# Reading a minibinder's interface with a bacterial transcription regulator

The target is a transcription regulator from Pseudomonadota, possibly a single domain of it: MEAVLAQTTGFFQERPADRRLATVFTSVWVHRMRDRDAPPVVITPDATIDLQWIDGRFRIAGPDREPQIETLPSGTTIVGLRFRPGAAAGWLGVPASQIVGERLDLGDLWGMRARHLAGNVRAVPDLAGMVGQLQKAIGAHTQDHHHAPDAVMGFAFDVIDRGLPADKPLVPFLLRTLHMSERTLRRRFEGSFGYGPKTLDRILRFHRYRRLRQASSDTSVAVLAIEAGYADQAHLIRESRRLSGITPAALVAAGV

The starting binder is an 89-residue minibinder: MSQIDKQFLAYFMAYLIRSAGMMDEFKKFMEENGAGEKFEKLKSAFDNYLKSYTLKEAINPDLDDDIDDILDLLREFLKDNMGIDLSDN

The two are predicted to dock like this:
């Protein structure tokens, strides 16, 4: 069975995180695998770090540098809480560089504390109720163990996500704006995101293209490539292959 | 430092103030310094920045005439009320 992009199979929905969580998490999402013959999925790097709930246990989905292939049983439901940029390391107690490319049971990081947190998630029979109980338990934990997100890194992420003009080199701009040395910038980026500014920029540029494509299905790929910050369509095609394993045309055919 | 660089520095400083939950205190500080109109210009531009999807949408020419004064007041507020010194070192 050939692998497909994660958001092209099963059911996926994402909404803003509850107010109690919003300082640390941007959103909660649900992905339900097909009931039968669920294919392997390709997970494209998207610069996110997620706290996931699968089969009554917490898992951390670390940031990715390259595409990941994951196989989950048919009918599996994953509920994810997406960390706000700059928030994961403080909440988890480890730098993002330690979890790049990893899918780790939270117990591997926290030991018994992870089991205690999981025990606070009240079992209910319906999906919406389960998502509510999950957010309640995580919200209570977050408030009790206040972990201020790294606002400096959160801003850095937001700037890169919007894209700089072609005539403004990324690293010098960040050093001037954030008042830090290149060594400090790299260290802070690796701690918060798992990699440096140029890698983050490449990943976010691809997702900027995907957002533009979904918002404007009638616009040509060549025009959207320029709008997303690629030099030309050929540049986008190379990066699409690098980050997702398929071309932009194949992404459109698959509904992404 | 270009005008675009200055705007993004101002957005960075506003972002820090907002993240700390201190925008109301900053508004009062600006009003006490006779800069209430400058606060409203910055706040409007910053709110638009937060909603924007591209850099082009985030740039606000209306800030250009006031940006140096706005940056000076932002630096003062951050230093005196939050312990953050973004002056040239």
């Amino acid at each position: 069975m050939e692998a497909v992009l994660a958001q092209t199979t099963g059911f996926f929905q994402e909404r803003p995180a509850d107010r109690r969580l919003a300082t640390v998490f941007t959103s909660v999402w649900v992905h339900r695998m097909r009931d039968r013959d669920a294919p392997p999925v390709v997970i494209t790097p998207d610069a996110t770090i997620d706290l996931q709930w699968i089969d009554g246990r917490f898992r951390i989905a670390g940031p990715d540098r390259e595409p990941q292939i994951e196989t989950l049983p048919s009918g599996t439901t994953i509920v994810g809480l997406r960390f706000r940029p700059g928030a994961a390391a403080g909440w988890l107690g480890v730098p993002a560089s330690q979890i790049v490319g990893e899918r780790l049971d939270l117990g591997d990081l926290w030991g018994m504390r992870a089991r205690h947190l999981a025990g606070n998630v009240r079992a209910v029979p319906d999906l919406a109720g389960m998502v509510g109980q999950l957010q309640k338990a995580i919200g209570a934990h977050t408030q009790d163990h206040h972990h201020a997100p790294d606002a400096v890194m959160g801003f850095a992420f937001d700037v890169i996500d919007r894209g700089l003009p072609a005539d403004k080199p990324l690293v010098p701009f960040l050093l001037r704006t954030l008042h830090m040395s290149e060594r400090t910038l790299r260290r802070r980026f690796e701690g918060s995101f798992g990699y440096g500014p140029k890698t983050l920029d490449r990943i976010l540029r691809f997702h900027r293209y995907r957002r533009l494509r979904q918002a404007s299905s009638d616009t040509s790929v060549a025009v959207l490539a320029i709008e997303a910050g690629y030099a030309d369509q050929a540049h986008l095609i190379r990066e699409s292959r690098r980050l997702s394993g398929i071309t932009p045309a194949a992404l459109v055919a698959a509904g992404v | 430092m270009s005008q675009i660089d200055k705007q993004f520095l101002a957005y960075f400083m506003a972002y820090l103030i907002r993240s700390a939950g201190m925008m109301d205190e900053f508004k009062k500080f600006m009003e006490e310094n006779g800069a209430g109109e400058k606060f409203e210009k910055l706040k409007s531009a910053f709110d638009n920045y937060l909603k924007s999807y591209t850099l082009k949408e985030a740039i606000n020419p209306d800030l250009d005439d006031d940006i140096d004064d706005i940056l000076d007041l932002l630096r003062e507020f951050l230093k005196d009320n939050m312990g953050i010194d973004l002056s040239d070192n």

The target's site combines helical, largely nonpolar surface (Ala151, Val152, Phe155, Val159, Phe173, Leu178) with a loop running through Gly163, Leu164 and Pro165. Its Arg162, Lys168, Arg176 and His179 offer polar partners. All structures and binding outcomes here are computed predictions, not measurements.

Each mutant is compared with its parent, the best design so far. Replacements are always in the binder.

## Tyrosine 15 to leucine, serine 52 to glutamine

After these replacements, how well does the binder bind?

Prediction: Probably far less well than before. In the parent, Tyr15 on helix 1 lies against target Ala151, Gly154 and Phe155, and loop residue Ser52 hydrogen-bonds to target Arg162. The mutant cannot be placed reliably on the target, so its contacts are unknown, and either replacement could be responsible.

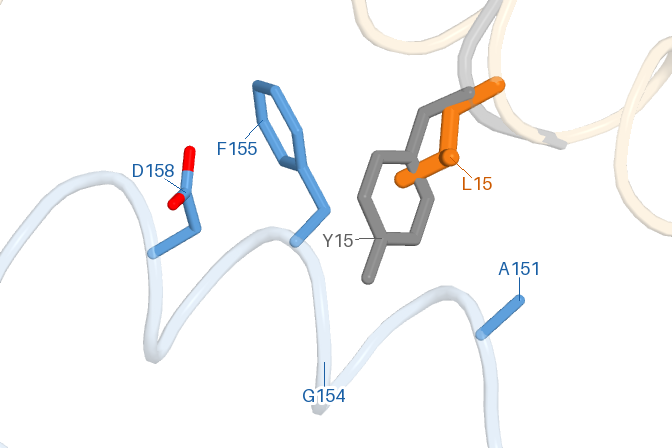
Tyrosine 15 to leucine, with the old side chain gray, the new one orange, and target Ala151, Gly154, Phe155 and Asp158 blue. These views use one predicted model apiece and draw its polar contacts as dashes; the discussion ignores those that don't recur across predictions.

## Serine 19 to isoleucine, serine 52 to glutamate

Suppose these replacements were present. Would this be a poorer binder?

Prediction: Yes, probably a far poorer one. The parent's Ser19 only grazes target Ala151, and again no dependable complex emerges. Glutamate might seem a natural partner for target Arg162, but both mutants so far replace Ser52, hinting that longer side chains fit badly there.

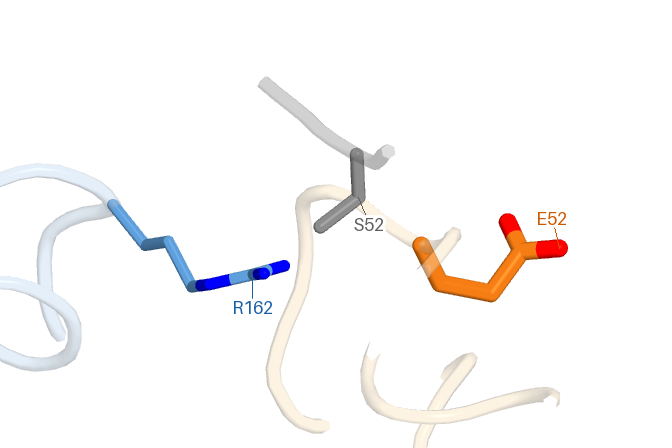
Serine 52 to glutamate, beside target Arg162.

## Isoleucine 4 to glutamate, tyrosine 49 to phenylalanine

How does this pair change binding?

Prediction: It boosts modelled binding, and the mutant becomes the parent. Phe49, on helix 3, keeps tyrosine's packing against target Phe155 and Arg162 and its backbone hydrogen bond to Arg162, so the hydroxyl appears dispensable. Glu4, on helix 1, gives up isoleucine's contact with target Lys168, though its charge may suit that basic neighbourhood. Binder Leu55 gains target Val159 and Arg162, while binder Ser2, Asp5 and Leu9 lose contacts. Neither replacement can be credited alone.

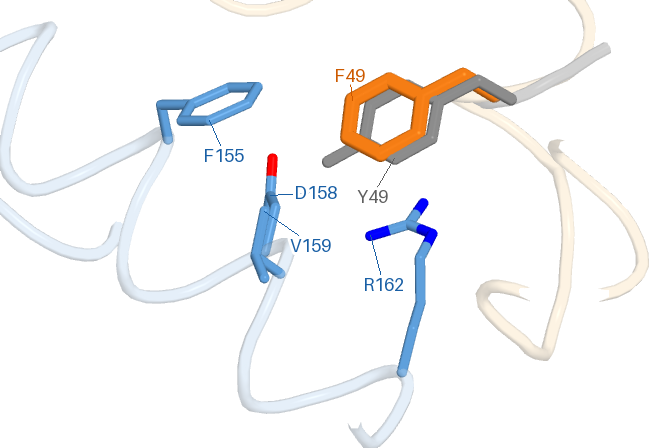
Tyrosine 49 to phenylalanine, with target Phe155, Asp158, Val159 and Arg162.

## Leucine 86 to phenylalanine, aspartate 88 to glutamate

How well does the binder bind after these replacements in its tail?

Prediction: Probably less well. Phe86 still rests on target His179 but loses leucine's backbone hydrogen bond to it. Asp88 brushes that histidine, whereas Glu88 has no lasting partner. Binder Ser52 also loses its bond to target Arg162. The lost hydrogen bonds may contribute to the decline.

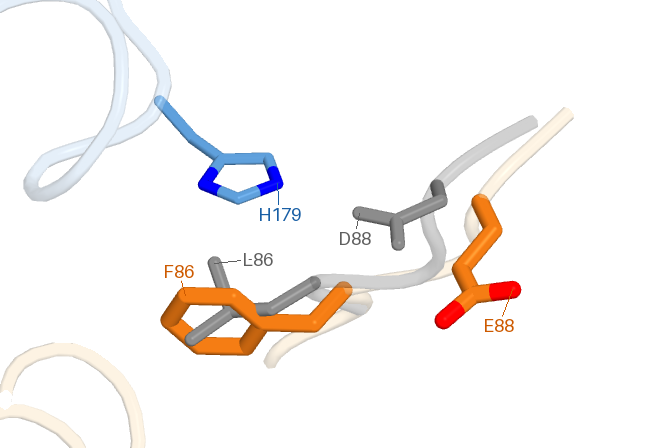
Leucine 86 to phenylalanine and aspartate 88 to glutamate, with target His179.

## Arginine 18 to lysine, tyrosine 53 to proline

Suppose the binder carried this pair. Would it bind more poorly?

Prediction: No, it is expected to bind better, and both replacements are kept. Position 18 on helix 1 has no stable target contact either way, and loop position 53 only skims target Arg162. Binder Leu55 gains target Pro165, while binder Tyr11 loses its packing on target Phe155 and binder Ser52 its bond to Arg162. Proline may stiffen the loop helpfully, but the direct contacts do not explain the gain.

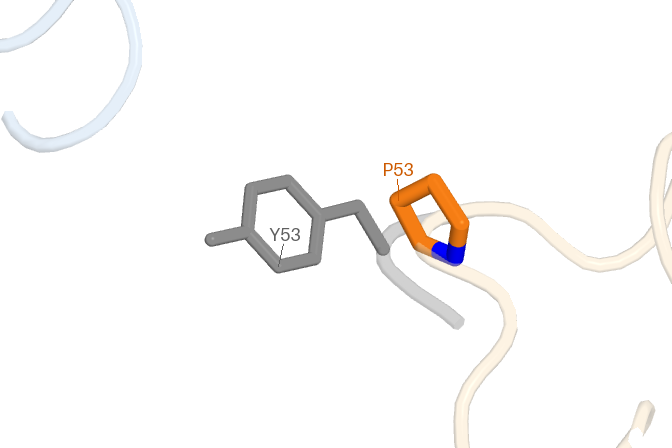
Tyrosine 53 to proline, with no target residue near enough to draw.

## Serine 2 to aspartate, leucine 86 to phenylalanine

Briefly, what do these replacements do to binding?

Prediction: They erode predicted binding. Near the binder's N-terminus, Asp2 turns a faint contact with target Lys168 into a salt bridge, and Phe86 sits against target His179 as leucine does. However, binder Leu16 loses its contact with target Ala151. Phe86 recurs in poorer mutants, suggesting that the bulkier ring is unwelcome.

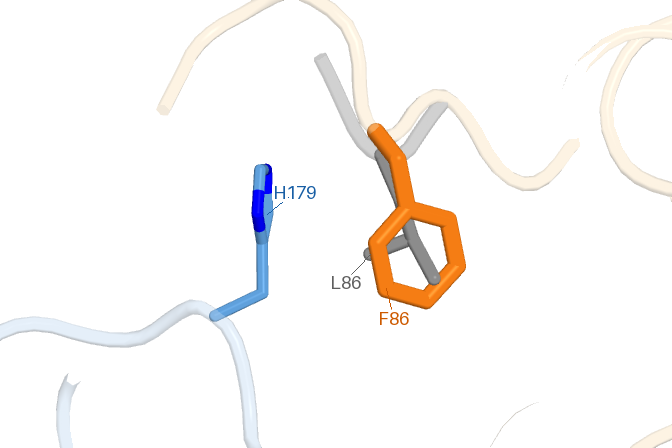
Leucine 86 to phenylalanine, beside target His179.

## Aspartate 5 to glutamate, leucine 55 to serine

After these replacements, how well is the target bound?

Prediction: Probably far less well. Glu5, on helix 1, preserves the salt bridges to target Lys168 and Arg176 and adds packing on Lys168 and Phe173. The parent's Leu55 lies across target Val159 and Arg162 through Pro165; serine trades this for hydrogen bonds to the backbone of Arg162 and Gly163. Elsewhere, binder Phe8, Tyr11 and Phe49 gain packing, but Leu16 loses target Ala151, and Glu4 loses the salt bridge it makes to target Lys168 in this parent. Losing leucine's nonpolar cover is a plausible main cost.

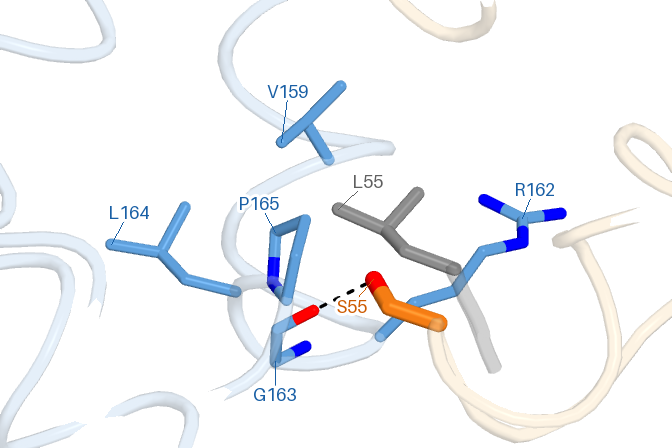
Leucine 55 to serine, with target Val159 and Arg162 through Pro165.

## Leucine 9 to glutamine, alanine 58 to serine

Suppose both were present. Would binding suffer?

Prediction: No, it is expected to improve, and this mutant becomes the parent. On helix 1, Leu9 leans on target His179, whereas Gln9 hydrogen-bonds to the backbone of target Arg176, a good use for an amide. Binder Phe49 also gains target Val159. Loop position 58 has no persistent target contact before or after, making glutamine the likelier, though unproven, contributor.

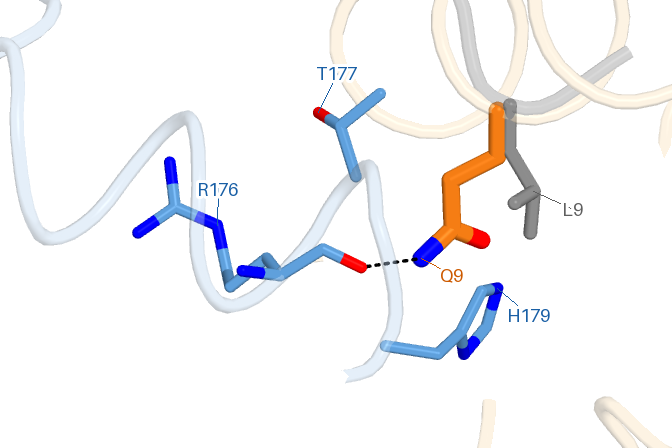
Leucine 9 to glutamine, with target Arg176, Thr177 and His179.

## Phenylalanine 49 to valine, leucine 86 to tyrosine

In short, how does this pair alter binding?

Prediction: It sharply erodes modelled binding. Val49 retains the backbone hydrogen bond to target Arg162 but loses the ring's packing on target Phe155, Val159 and Arg162. Binder Tyr15 and Leu55 also shed some packing. Valine is probably too short, and it favors helices less. Tyr86 keeps the contact with target His179 but may share the blame.

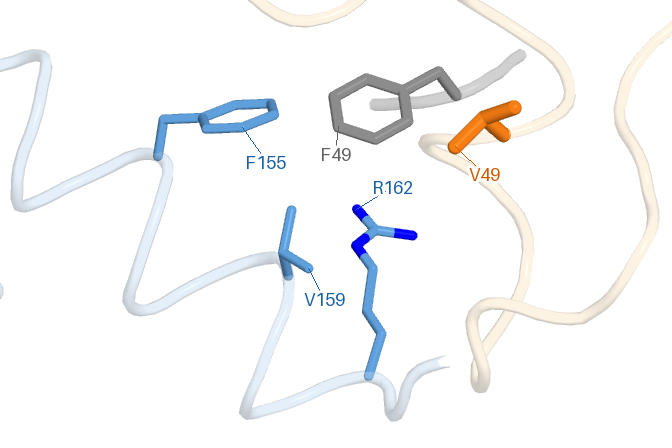
Phenylalanine 49 to valine, with target Phe155, Val159 and Arg162.

## Tyrosine 11 to arginine, leucine 50 to phenylalanine

With these replacements made, how well does the binder bind?

Prediction: Probably far less well. Position 11 on helix 1 still just grazes target Phe155, and position 50 on helix 3 keeps its backbone hydrogen bond to target Arg162. Binder Leu16 loses target Ala151, which hardly explains so large a decline. The binder's own packing may be disturbed.

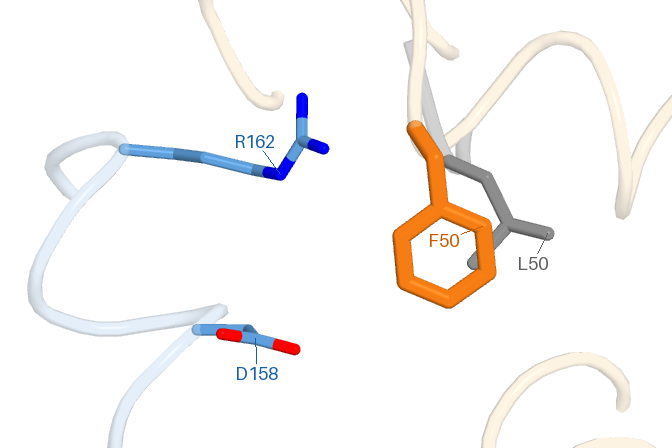
Leucine 50 to phenylalanine, with target Asp158 and Arg162.

## Tyrosine 11 to glycine, leucine 86 to phenylalanine

Suppose this pair were introduced. Would the binder be poorer?

Prediction: Yes, probably much poorer. Gly11, like tyrosine, makes only marginal contact with target Phe155, and Phe86 stays on target His179. Yet binder Tyr15, Leu16 and Phe49 lose target Gly154, Ala151 and Val159, respectively. Glycine may loosen helix 1, adding to any cost of Phe86.

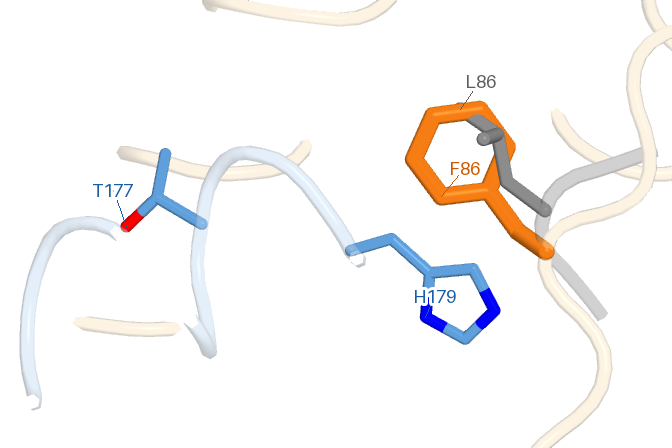
Leucine 86 to phenylalanine, with target Thr177 and His179.

## Glutamine 9 to glutamate, tyrosine 11 to phenylalanine

What happens to binding?

Prediction: Computed binding stays about as it is, and the parent is retained. Glu9 exchanges the bond to target Arg176's backbone for hydrogen bonding and packing with target His179, while binder Phe49 loses target Val159. Phe11 still only brushes target Phe155; compared with arginine or glycine, keeping a ring may better support the fold.

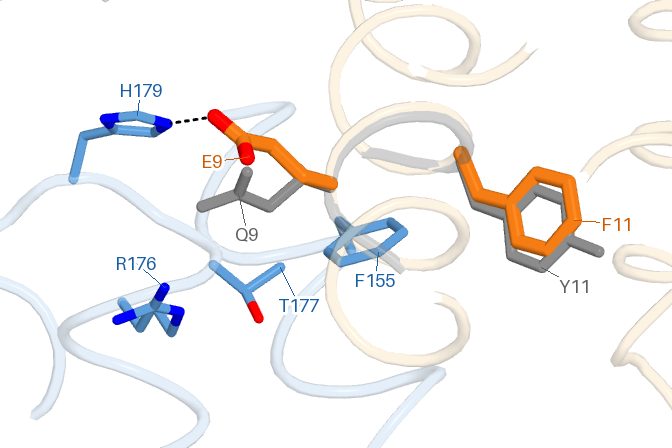
Glutamine 9 to glutamate and tyrosine 11 to phenylalanine, with target Phe155, Arg176, Thr177 and His179.

## Aspartate 5 to alanine, leucine 55 to lysine

After this pair of replacements, how well does the binder bind?

Prediction: Probably far less well. Ala5 forfeits the salt bridges to target Lys168 and Arg176 and scarcely reaches Phe173. Lys55 lies against target Leu164 and hydrogen-bonds to its backbone, but lacks leucine's broader coverage. Both losses plausibly matter.

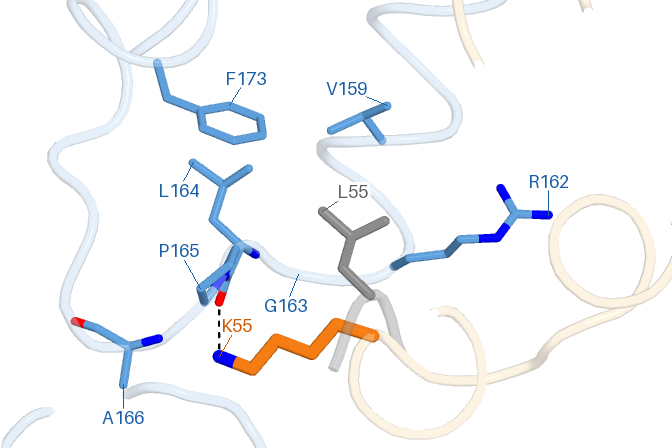
Leucine 55 to lysine, with target Val159, Arg162 through Ala166, and Phe173.

## Glutamine 9 to arginine, asparagine 89 to aspartate

Suppose these were present. Would the binder hold the target less well?

Prediction: No, probably about as well, and the parent stays. Arg9 keeps the bond to target Arg176's backbone and adds hydrogen bonding and packing with target His179, which also bonds to the backbone of binder Ser87. Terminal position 89 finds no regular partner either way. The added contacts bring no clear benefit, perhaps because ordering a flexible arginine has a cost.

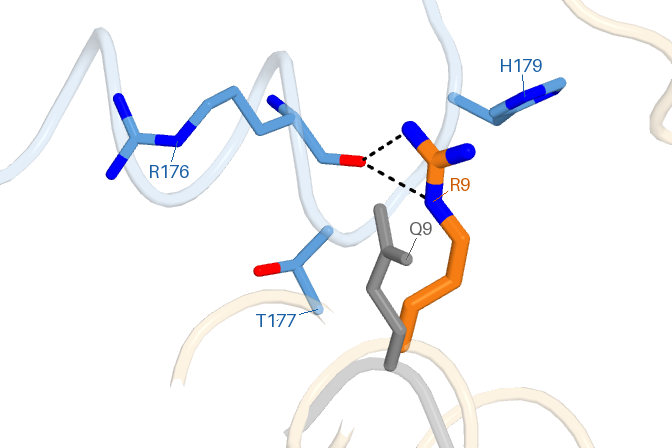
Glutamine 9 to arginine, with target Arg176, Thr177 and His179.

## What this target wants from a binder

The best design is the mutant that introduces Gln9 and Ser58 and inherits Glu4, Lys18, Phe49 and Pro53. It is predicted to bind far better than the starting binder.

Its sequence is: MSQEDKQFQAYFMAYLIKSAGMMDEFKKFMEENGAGEKFEKLKSAFDNFLKSPTLKESINPDLDDDIDDILDLLREFLKDNMGIDLSDN

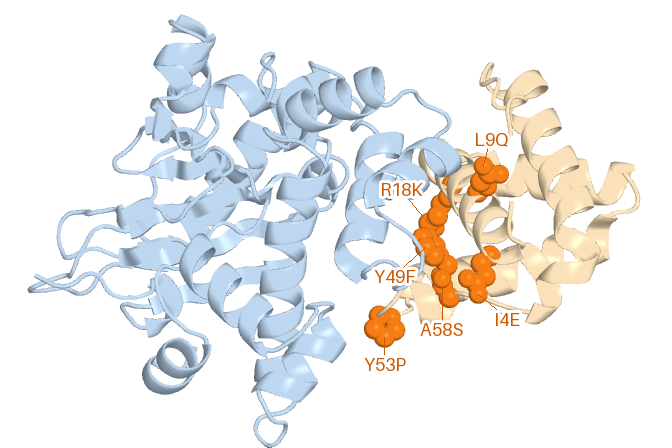
The final complex, with the target pale blue, the binder pale orange and side chains that differ from the start as orange spheres.

The predictions favor large nonpolar side chains over the target's hydrophobic surface. Binder Phe49 covers target Phe155, Val159 and Arg162, and binder Leu55 covers the adjoining target loop. Helix 1 contributes Tyr15, along with Phe8, Phe12 and Leu16, which are never varied.

For polar contacts, the predictions favor acidic binder residues at 4 and 5 facing target Lys168, with Asp5 also reaching target Arg176. The binder's backbone at 49 and 50 holds target Arg162, and position 9 suits a long hydrogen-bonding side chain, whether glutamine, glutamate or arginine.

Because replacements come in pairs, what to avoid is less certain. The predictions disfavor removing the binder's rings at 11, 15 or 49, enlarging positions 50 or 52, making 55 polar, or putting an aromatic residue at 86.